# Reworking a nanobody against a Clostridium helix-turn-helix domain protein, mutation by mutation

Target, a helix-turn-helix domain protein from Clostridium: MINILEKLHEKFLENESHERIKFLRRQNNLTIREAAEKSITTEKCWSDWEHGKVVPRDKNKKIIASVLGVDVETIFGTSQEVEEFIR

Starting binder, a nanobody: QVQLVESGGGLVQPGGSLRLSCAASGFIIANYPISWVRQAPGEGFEWVSSIFDDGEIKDGDSAKGRFTTSRDDAKNTLYLQMSNLQPEDTGVYYCATVKILSLRGLSISWGQGTQVTVSS

Modelled complex:
């Protein structure tokens, strides 16, 4: 595997959950408005999740993951769990 | 649906310059980290440079001081401006990106490459 691909994956995995939400929203070509609509929430609420101002509750973690097309662990897994997967 | 098409390669003399293009379709290039990678004859792939989704650029050792990476969001195109080319820069140049699928999974997209040959 090309080292650059591993570096990109590692950078994503080193991010905090709110940074991962922003990355994955952009990867899905969604605006904040579109993401909020798909999650049946407000733009402010989605923005607060992306900027780390509000930590989503467990029910909302599942909704966020579903909107972004990944499992909950991909967004909300801890740094230690992520390091273990890389190794 | 996702496509990357490299172009702009050719035969150039040592010390010359080339500008490579990577035209993207099926996705918004500014939303993804994108990299230039090259492969010399009989060798493995070498990272040349990356531009990240936040606009940060990082250069590999081979690119520092000689190559400039840029992106034109209106044209959905990545560029590599190469100067002071030397024979060891000969190879096929690719642009590549990744889509994150899970903690362990990613999907790779890259093009067919464009040949750069530096020879007197």
């Amino acid at each position: 595997m090309i080292n650059i691909l591993e570096k990109l994956h590692e950078k994503f995995l080193e991010n905090e959950s709110h940074e991962r939400i922003k990355f994955l929203r952009r990867q899905n070509n969604l605006t904040i408005r579109e993401a909020a609509e798909k999650s049946i929430t407000t733009e402010k609420c989605w923005s607060d999740w992306e900027h780390g101002k509000v930590v989503p509750r467990d029910k909302n973690k599942k909704i966020i993951a579903s909107v972004l097309g990944v499992d909950v662990e991909t967004i909300f897994g801890t740094s230690q769990e992520v390091e273990e997967f890389i190794r | 649906q996702v496509q990357l098409v490299e172009s702009g390669g050719g035969l150039v003399q040592p010390g010359g310059s080339l500008r490579l293009s990577c035209a993207a379709s099926g996705f918004i290039i500014a939303n993804y980290p994108i990299s230039w990678v090259r492969q010399a004859p009989g060798e493995g792939f070498e990272w040349v440079s990356s531009i990240f989704d936040d606009g940060e650029i990082k250069d590999g050792d081979s690119a520092k001081g000689r190559f400039t990476t840029s992106r034109d969001d209106a044209k959905n195109t990545l560029y590599l401006q190469m100067s002071n080319l030397q024979p060891e820069d000969t190879g096929v140049y690719y642009c590549a990106t990744v889509k994150i699928l899970s903690l362990r999974g990613l999907s790779i997209s890259w093009g067919q490459g464009t040949q750069v040959t530096v020879s007197s």

Residues are numbered sequentially along each chain as shown, so the nanobody numbers don't follow an antibody scheme. The structures and the binding outcomes here are all computed, not measured, and any of them could be wrong.

The site is mostly helical. Its center is greasy: target Ile4, Leu5, Leu8, Phe12, Phe23 and Leu24. Around that sit polar and charged residues, chiefly Lys7, His9, Lys11, Arg26, Gln27 and Glu73, with Met1, Asn29, Gly69 and Val70 in loops.

In the starting model, CDR1 covers Arg26, Gln27 and part of the greasy patch. CDR2 puts Phe52 against Leu8 and Lys11, and Glu56 forms a salt bridge with Lys11. CDR3 buries Ile100 among Phe12, Phe23 and Leu24. Each candidate below changes the current baseline, and its mutations are kept only if the predicted binding improves.

## Proline 33 to leucine

The first candidate changes proline 33 to leucine in CDR1. The interaction made by this variant is predicted to lose strength against the baseline, so proline stays. In the baseline, Pro33 rests against target Leu8 and Phe23. The model can't place the leucine variant reliably, so there are no contacts to explain the loss.

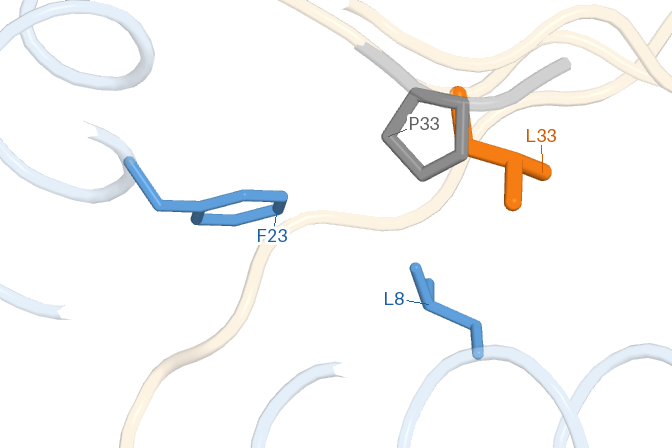
Close-up of proline 33 to leucine, with the old side chain gray, the new one orange, and target Leu8 and Phe23 blue. The close-ups each come from a single predicted structure, whose polar contacts are dashed; the text counts only contacts that most of the models share.

## Leucine 106 to valine

This mutation sits late in CDR3. I'd call leucine 106 to valine a predicted winner for binding the target, and it joins the baseline. Leu106 lies against target His9, and the shorter Val106 does the same. The one listed change is a loss, the backbone hydrogen bond from binder Asp53 to Arg26. The contacts therefore don't explain the gain, though a smaller apolar side chain clearly still suits this spot.

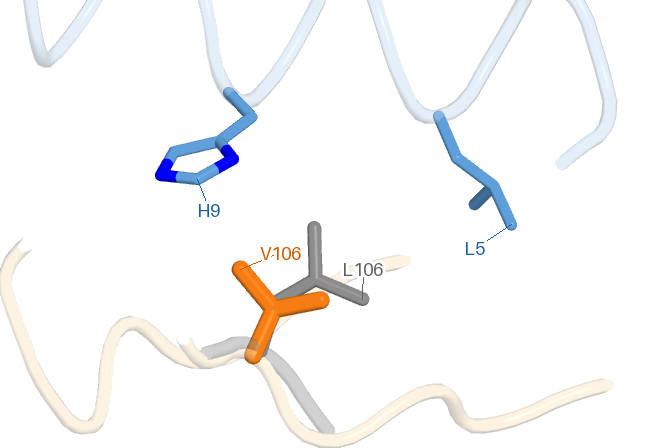
Close-up of leucine 106 to valine, with target Leu5 and His9.

## Aspartate 53 to tyrosine, threonine 97 to serine, leucine 101 to phenylalanine

Bearing these three substitutions, one in CDR2 and two in CDR3, the binder is predicted to bind the target much less strongly. The baseline is unchanged. There, Asp53 sits against target Phe23, Thr97 has no lasting contact, and Leu101 only grazes Gly69 and Val70. The new complex isn't modelled with confidence, so the loss can't be traced to any one of the three.

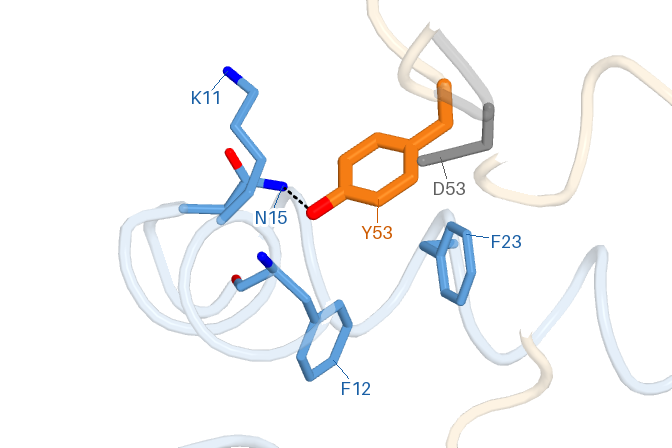
Close-up of aspartate 53 to tyrosine, with target Lys11, Phe12, Asn15 and Phe23.

## Aspartate 54 to tyrosine, glutamate 56 to lysine, arginine 104 to valine

The interaction made by this triple variant is predicted to lose a great deal of strength against the baseline, and it is dropped. In the baseline, CDR2 residues Asp54 and Glu56 both form salt bridges with target Lys11, while Arg104 in CDR3 lies against Phe85. The new pose is again unreliable. Still, charge offers a likely reason: one acid is gone, and the other has become a lysine that would repel Lys11.

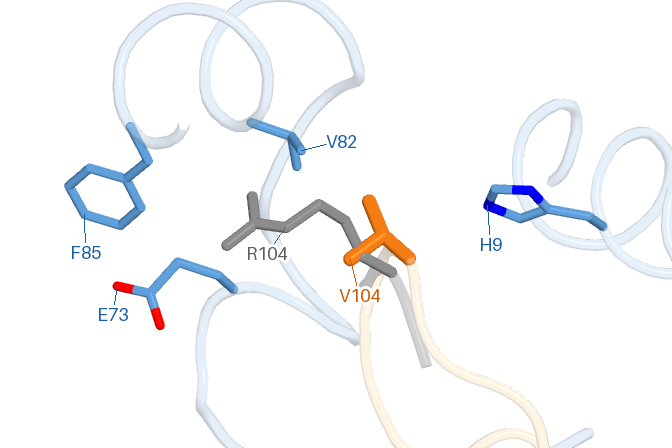
Close-up of arginine 104 to valine, with target His9, Glu73, Val82 and Phe85.

## Leucine 101 to isoleucine

Here the mutation is tested alone. I'd call leucine 101 to isoleucine a predicted loser for binding the target, and leucine stays. This CDR3 residue is at the edge of the interface, where leucine lightly touches target Gly69 and Val70. Isoleucine keeps only the light touch on Val70. That is a small change, and it doesn't fully account for the result.

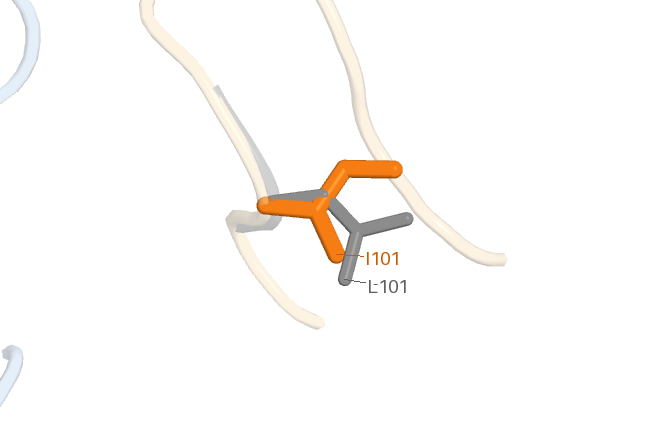
Close-up of leucine 101 to isoleucine, where no target residue is close enough to be drawn.

## Proline 33 to tryptophan, phenylalanine 52 to aspartate, arginine 104 to phenylalanine

Bearing these substitutions, the binder is predicted to bind the target less strongly, and the baseline holds. Trp33 actually reaches more of the target than proline does, adding Lys11 and Phe12 to Leu8 and Phe23. Phe104 stays against Phe85, as Arg104 did. Asp52 forms a salt bridge with Lys11 but gives up Leu8, and Glu56 loses its own salt bridge. Perhaps the new acid mostly replaces an existing charge pair while costing greasy contact, though the three mutations can't be separated.

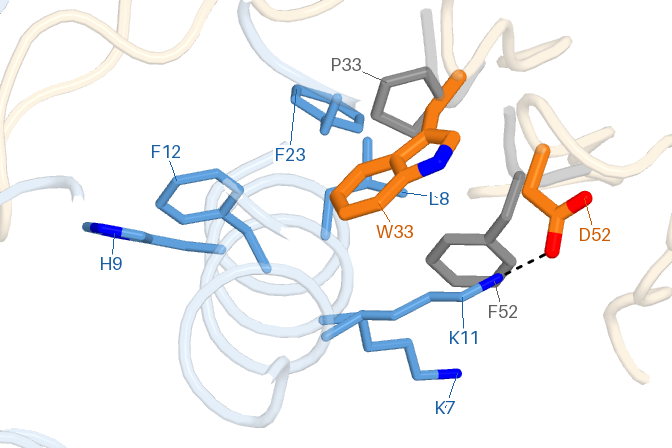
Close-up of proline 33 to tryptophan and phenylalanine 52 to aspartate, with target Lys7, Leu8, His9, Lys11, Phe12 and Phe23.

## Serine 35 to isoleucine

The interaction made by the serine 35 to isoleucine variant is predicted to lose strength against the baseline, so serine remains. Ser35, at the end of CDR1, makes only slight contact with target Leu8. Ile35 settles against Ile4 and Leu5, and Asp53 regains its backbone hydrogen bond to Arg26. On contacts alone this looks like an improvement, so they don't explain the loss. It's a useful warning that more contact doesn't guarantee a better prediction.

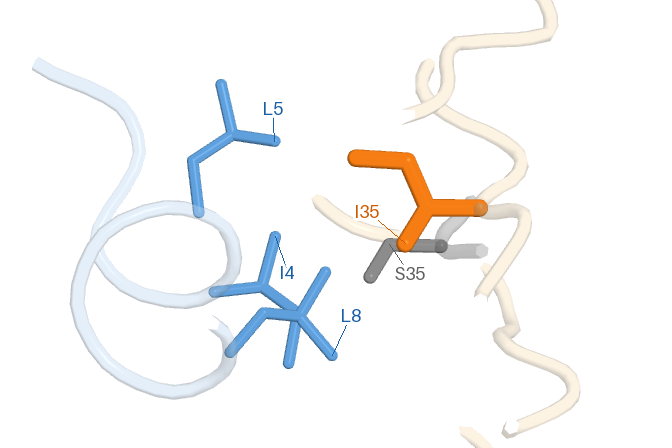
Close-up of serine 35 to isoleucine, with target Ile4, Leu5 and Leu8.

## Proline 33 to leucine, now with valine 106

This is the earlier CDR1 mutation on the updated baseline. I'd call proline 33 to leucine a predicted loser for binding the target, this time by a wide margin, and it is set aside again. The pose is now readable. Leu33 keeps target Leu8 and gains Ile4, but gives up Phe23. Nearby, Phe52 loses its contact with Leu8. That lost apolar contact at Phe52 may be the real cost, since leucine itself is greasy enough for the patch.

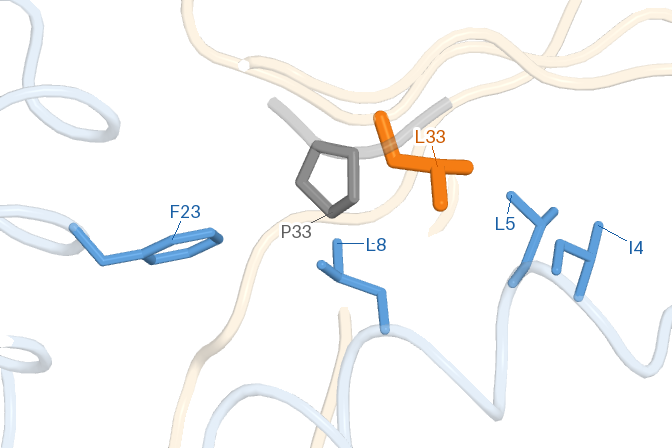
Close-up of proline 33 to leucine on the updated baseline, with target Ile4, Leu5, Leu8 and Phe23.

## Isoleucine 34 to valine, glutamate 56 to glycine, leucine 101 to isoleucine

Bearing this trio, the binder is predicted to bind the target less strongly, and none of it is kept. Val34 loses isoleucine's faint touch on target Leu8, and Ile101 again reaches only Val70. Gly56 has no side chain to pair with Lys11, so the salt bridge from Glu56 disappears. That lost charge pair is a plausible contributor, but leucine 101 to isoleucine also scores as weaker by itself.

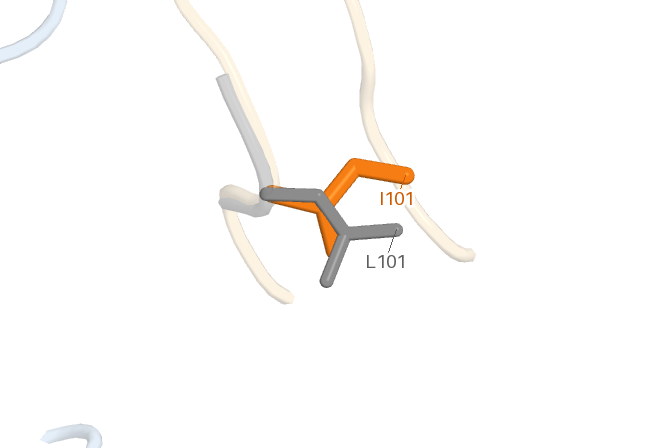
Close-up of leucine 101 to isoleucine in the trio, where no target residue is close enough to be drawn.

## Phenylalanine 52 to tyrosine, aspartate 54 to serine, serine 102 to arginine

The interaction made by this variant is predicted to keep roughly the strength of the baseline, which therefore stays as it is. Tyr52 loses target Leu8 but stays against Lys11, and its side chain hydrogen-bonds to the backbone of Lys7. Ser54 has no charge to hold Lys11, and Asn31 loses its hydrogen bond to Asn29. Arg102 touches His9 and Thr74 as lightly as serine did. The new tyrosine bond may offset some of what is lost.

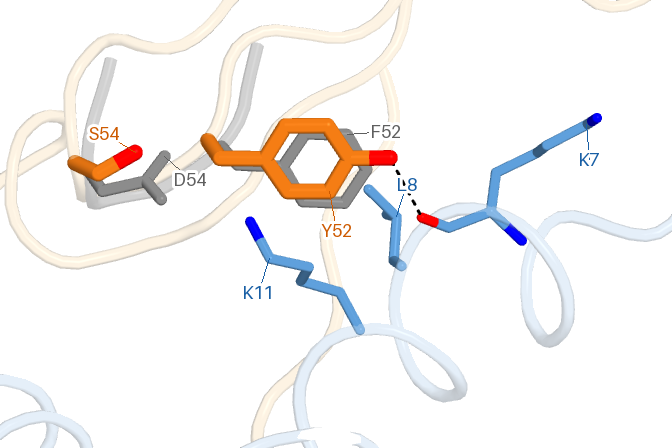
Close-up of phenylalanine 52 to tyrosine and aspartate 54 to serine, with target Lys7, Leu8 and Lys11.

## Proline 33 to alanine, phenylalanine 52 to tryptophan, aspartate 53 to glutamate

I'd call this combination a predicted loser for binding the target, and a heavy one, so the baseline survives. Trp52 keeps target Leu8 and Lys11 and adds Lys7, while Glu53 stays against Phe23. The visible loss is at position 33, where alanine only brushes Leu8 and no longer meets Phe23. Alanine is probably too small to fill proline's place, though the other two mutations could share the blame.

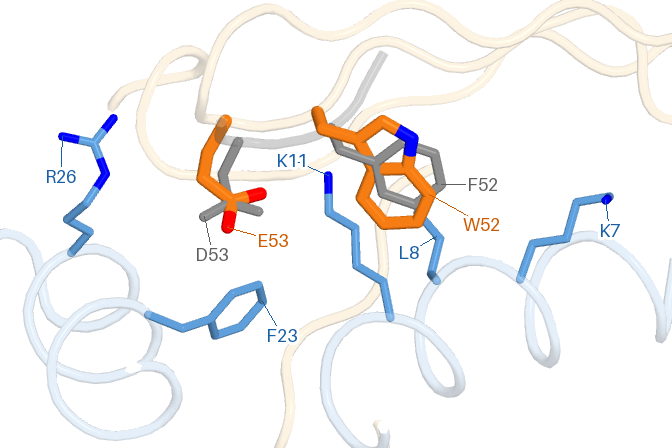
Close-up of phenylalanine 52 to tryptophan and aspartate 53 to glutamate, with target Lys7, Leu8, Lys11, Phe23 and Arg26.

## Tyrosine 32 to leucine, lysine 58 to histidine, leucine 101 to isoleucine

Bearing these substitutions, the binder is predicted to bind the target more strongly, and all three enter the baseline. Tyr32 in CDR1 hydrogen-bonds to the backbone of target Gln27 and lies against it. Leu32 keeps only the second contact. His58, like Lys58, has no lasting contact, and Ile101 still just grazes Val70. Elsewhere, Asn31 loses its bond to Asn29, while the backbones of Ile28 and Asp53 gain hydrogen bonds to Asn29 and Arg26. Those may repay the lost tyrosine bond. Leucine 101 to isoleucine is predicted to weaken this same baseline when alone, so it is an unlikely source of the gain.

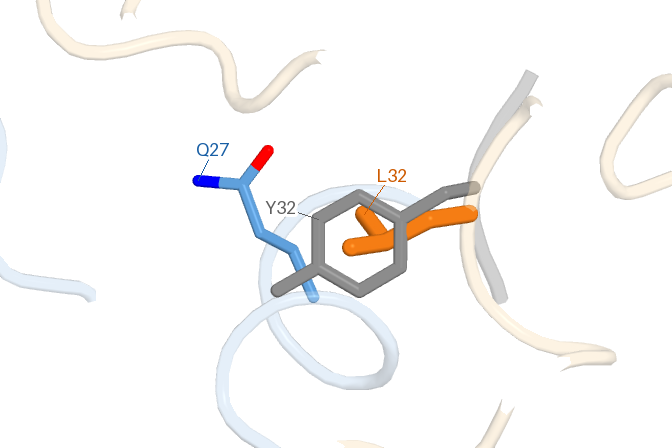
Close-up of tyrosine 32 to leucine, with target Gln27.

## Asparagine 31 to tyrosine, aspartate 53 to histidine, serine 102 to glycine

The interaction made by this variant is predicted to lose much of its strength against the baseline, so it is rejected. Asn31 hydrogen-bonds to both the side chain and backbone of target Arg26. Tyr31 only lies against it. His53 stays on Phe23 without the backbone bond to Arg26. Farther away, Phe52 loses Leu8, and Leu103 loses Glu73 and its backbone bond to His9. New contacts from Gly26 to Asn29 and from Ile100 to Leu8 don't make up the difference. The damage at Phe52 and Leu103 may matter most, but no single mutation can be blamed.

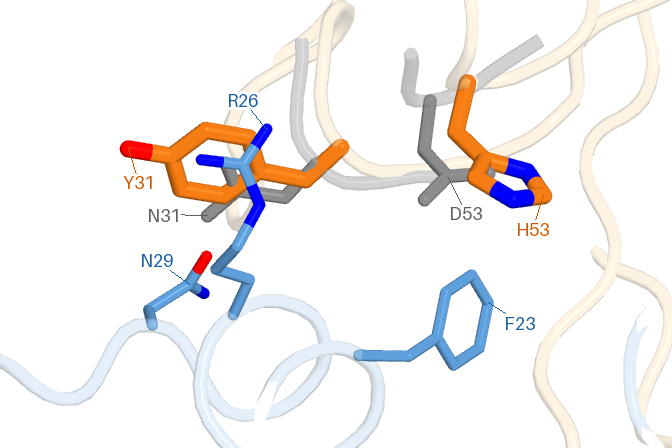
Close-up of asparagine 31 to tyrosine and aspartate 53 to histidine, with target Phe23, Arg26 and Asn29.

## Asparagine 31 to tyrosine, leucine 32 to valine, isoleucine 34 to valine

I'd call this CDR1 set a predicted loser for binding the target, and the baseline stands. Tyr31 again trades hydrogen bonds for simple contact with target Arg26. Val32 stays against Gln27, and Val34 has no lasting contact, as before. Asp53 loses its backbone bond to Arg26 and Val106 loses His9, while Phe52 gains Lys7 and Ile100 gains Leu8. With contacts moving both ways, they don't settle why this one falls short.

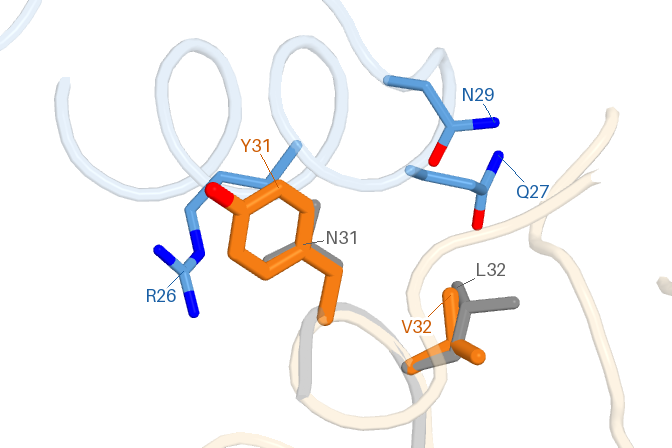
Close-up of asparagine 31 to tyrosine and leucine 32 to valine, with target Arg26, Gln27 and Asn29.

## Asparagine 31 to tyrosine, proline 33 to leucine, aspartate 53 to histidine

Bearing these substitutions, the binder is predicted to bind the target more strongly, and the trio joins the baseline. Several hydrogen bonds go: those of Asn31 and the backbone of Asp53 to target Arg26, plus backbone bonds from Ile28 and Ala30. Val106 also loses His9. In return, Leu33 meets Ile4 and Leu8, Ser50 and Phe52 reach Ile4, Trp47 reaches Met1, and His53 touches Lys11 as well as Phe23. The extra apolar contact around Ile4 seems to outweigh the lost polar bonds. All three mutations have appeared in weaker candidates, so the combination and its background matter.

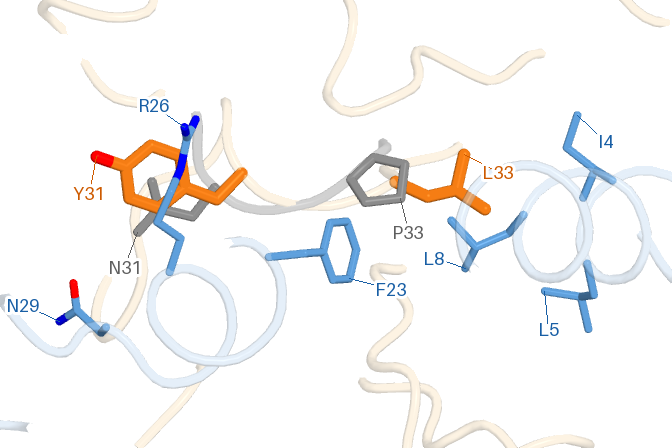
Close-up of asparagine 31 to tyrosine and proline 33 to leucine, with target Ile4, Leu5, Leu8, Phe23, Arg26 and Asn29.

## Valine 98 to phenylalanine, glycine 105 to glutamate, valine 106 to serine

The interaction made by this CDR3 variant is predicted to keep about the same strength as the baseline, so nothing is carried forward. Phe98 swaps target Leu8 for Met1 while holding Leu5. Glu105 touches His9 no more than glycine did. Ser106 hydrogen-bonds to His9, but Ser102 loses its backbone bond to that residue, and the two may roughly cancel. Leu103 and Arg104 also gain contact with Phe85, without a predicted benefit.

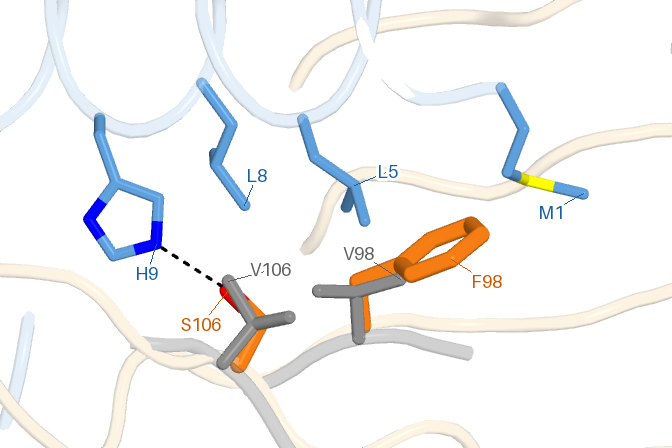
Close-up of valine 98 to phenylalanine and valine 106 to serine, with target Met1, Leu5, Leu8 and His9.

## Glycine 26 to arginine, isoleucine 100 to threonine, leucine 103 to arginine

I'd call this set a predicted loser for binding the target, by a large margin, and the baseline is kept. Ile100 sits among target Leu8, His9, Phe12 and Leu24. Thr100 loses all of that and keeps only its backbone bond to Gln27, probably because a smaller, more polar side chain suits a greasy pocket poorly. Arg103 gains a salt bridge with Glu6 but sits near the like-charged Arg87, and the backbone bonds from position 103 to His9 and Thr74 vanish. Arg26 of the binder adds a backbone bond to Asn29. The whole pose shifts, so the effects can't be assigned separately.

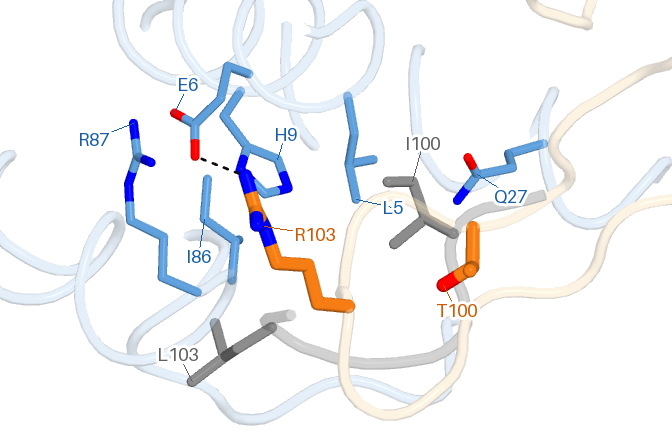
Close-up of leucine 103 to arginine and isoleucine 100 to threonine, the old binder laid onto the new pose, with target Leu5, Glu6, His9, Gln27, Ile86 and Arg87.

## Where the design ends up

The overall best is the baseline formed when tyrosine 31, leucine 33 and histidine 53 joined leucine 32, histidine 58, isoleucine 101 and valine 106. It is predicted to bind far more strongly than the starting nanobody, with a confidently modelled interface.

Final binder: QVQLVESGGGLVQPGGSLRLSCAASGFIIAYLLISWVRQAPGEGFEWVSSIFHDGEIHDGDSAKGRFTTSRDDAKNTLYLQMSNLQPEDTGVYYCATVKIISLRGVSISWGQGTQVTVSS

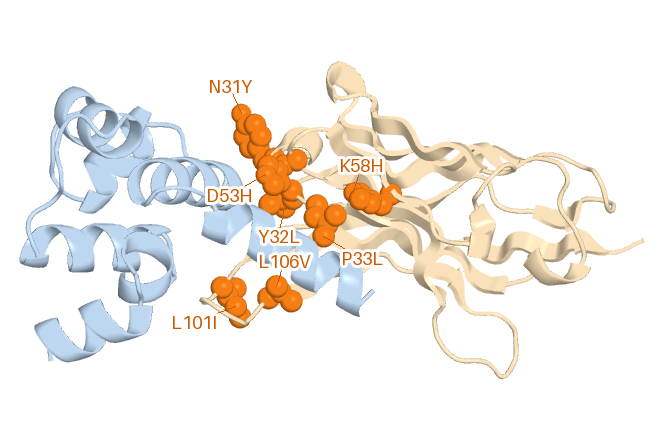
The whole final complex, target pale blue and binder pale orange, with the side chains that differ from the start shown as orange spheres.

## What this target wants from a binder

The predictions favor a greasy center. Position 100 should be apolar and big enough to fill the space among Leu8, Phe12 and Leu24; isoleucine does this, and threonine appears only in a much weaker combination. Position 52 favors phenylalanine against Ile4 and Leu8. Tyrosine there is part of a neutral set, while aspartate and tryptophan appear in losing ones. At position 33, leucine works only alongside tyrosine 31 and histidine 53, on the later baseline.

Around the center, Lys11 favors acids. Keep Glu56, since both sets that remove it are predicted to be weaker. Asp54 also pairs with Lys11, but the case is softer, because serine there is part of a neutral set. Leucine at 32 and tyrosine at 31 lie well against Gln27 and Arg26, but only in the right company. In CDR3, valine at 106 is the one gain shown by a single mutation, and Leu103 is worth leaving alone for its backbone bonds to His9 and Thr74.

Avoid putting positive charge near Lys11, shrinking position 33 to alanine, or enlarging Ser35. Above all, don't judge a mutation by its contact list alone: several candidates gain contacts and are still predicted to bind less strongly.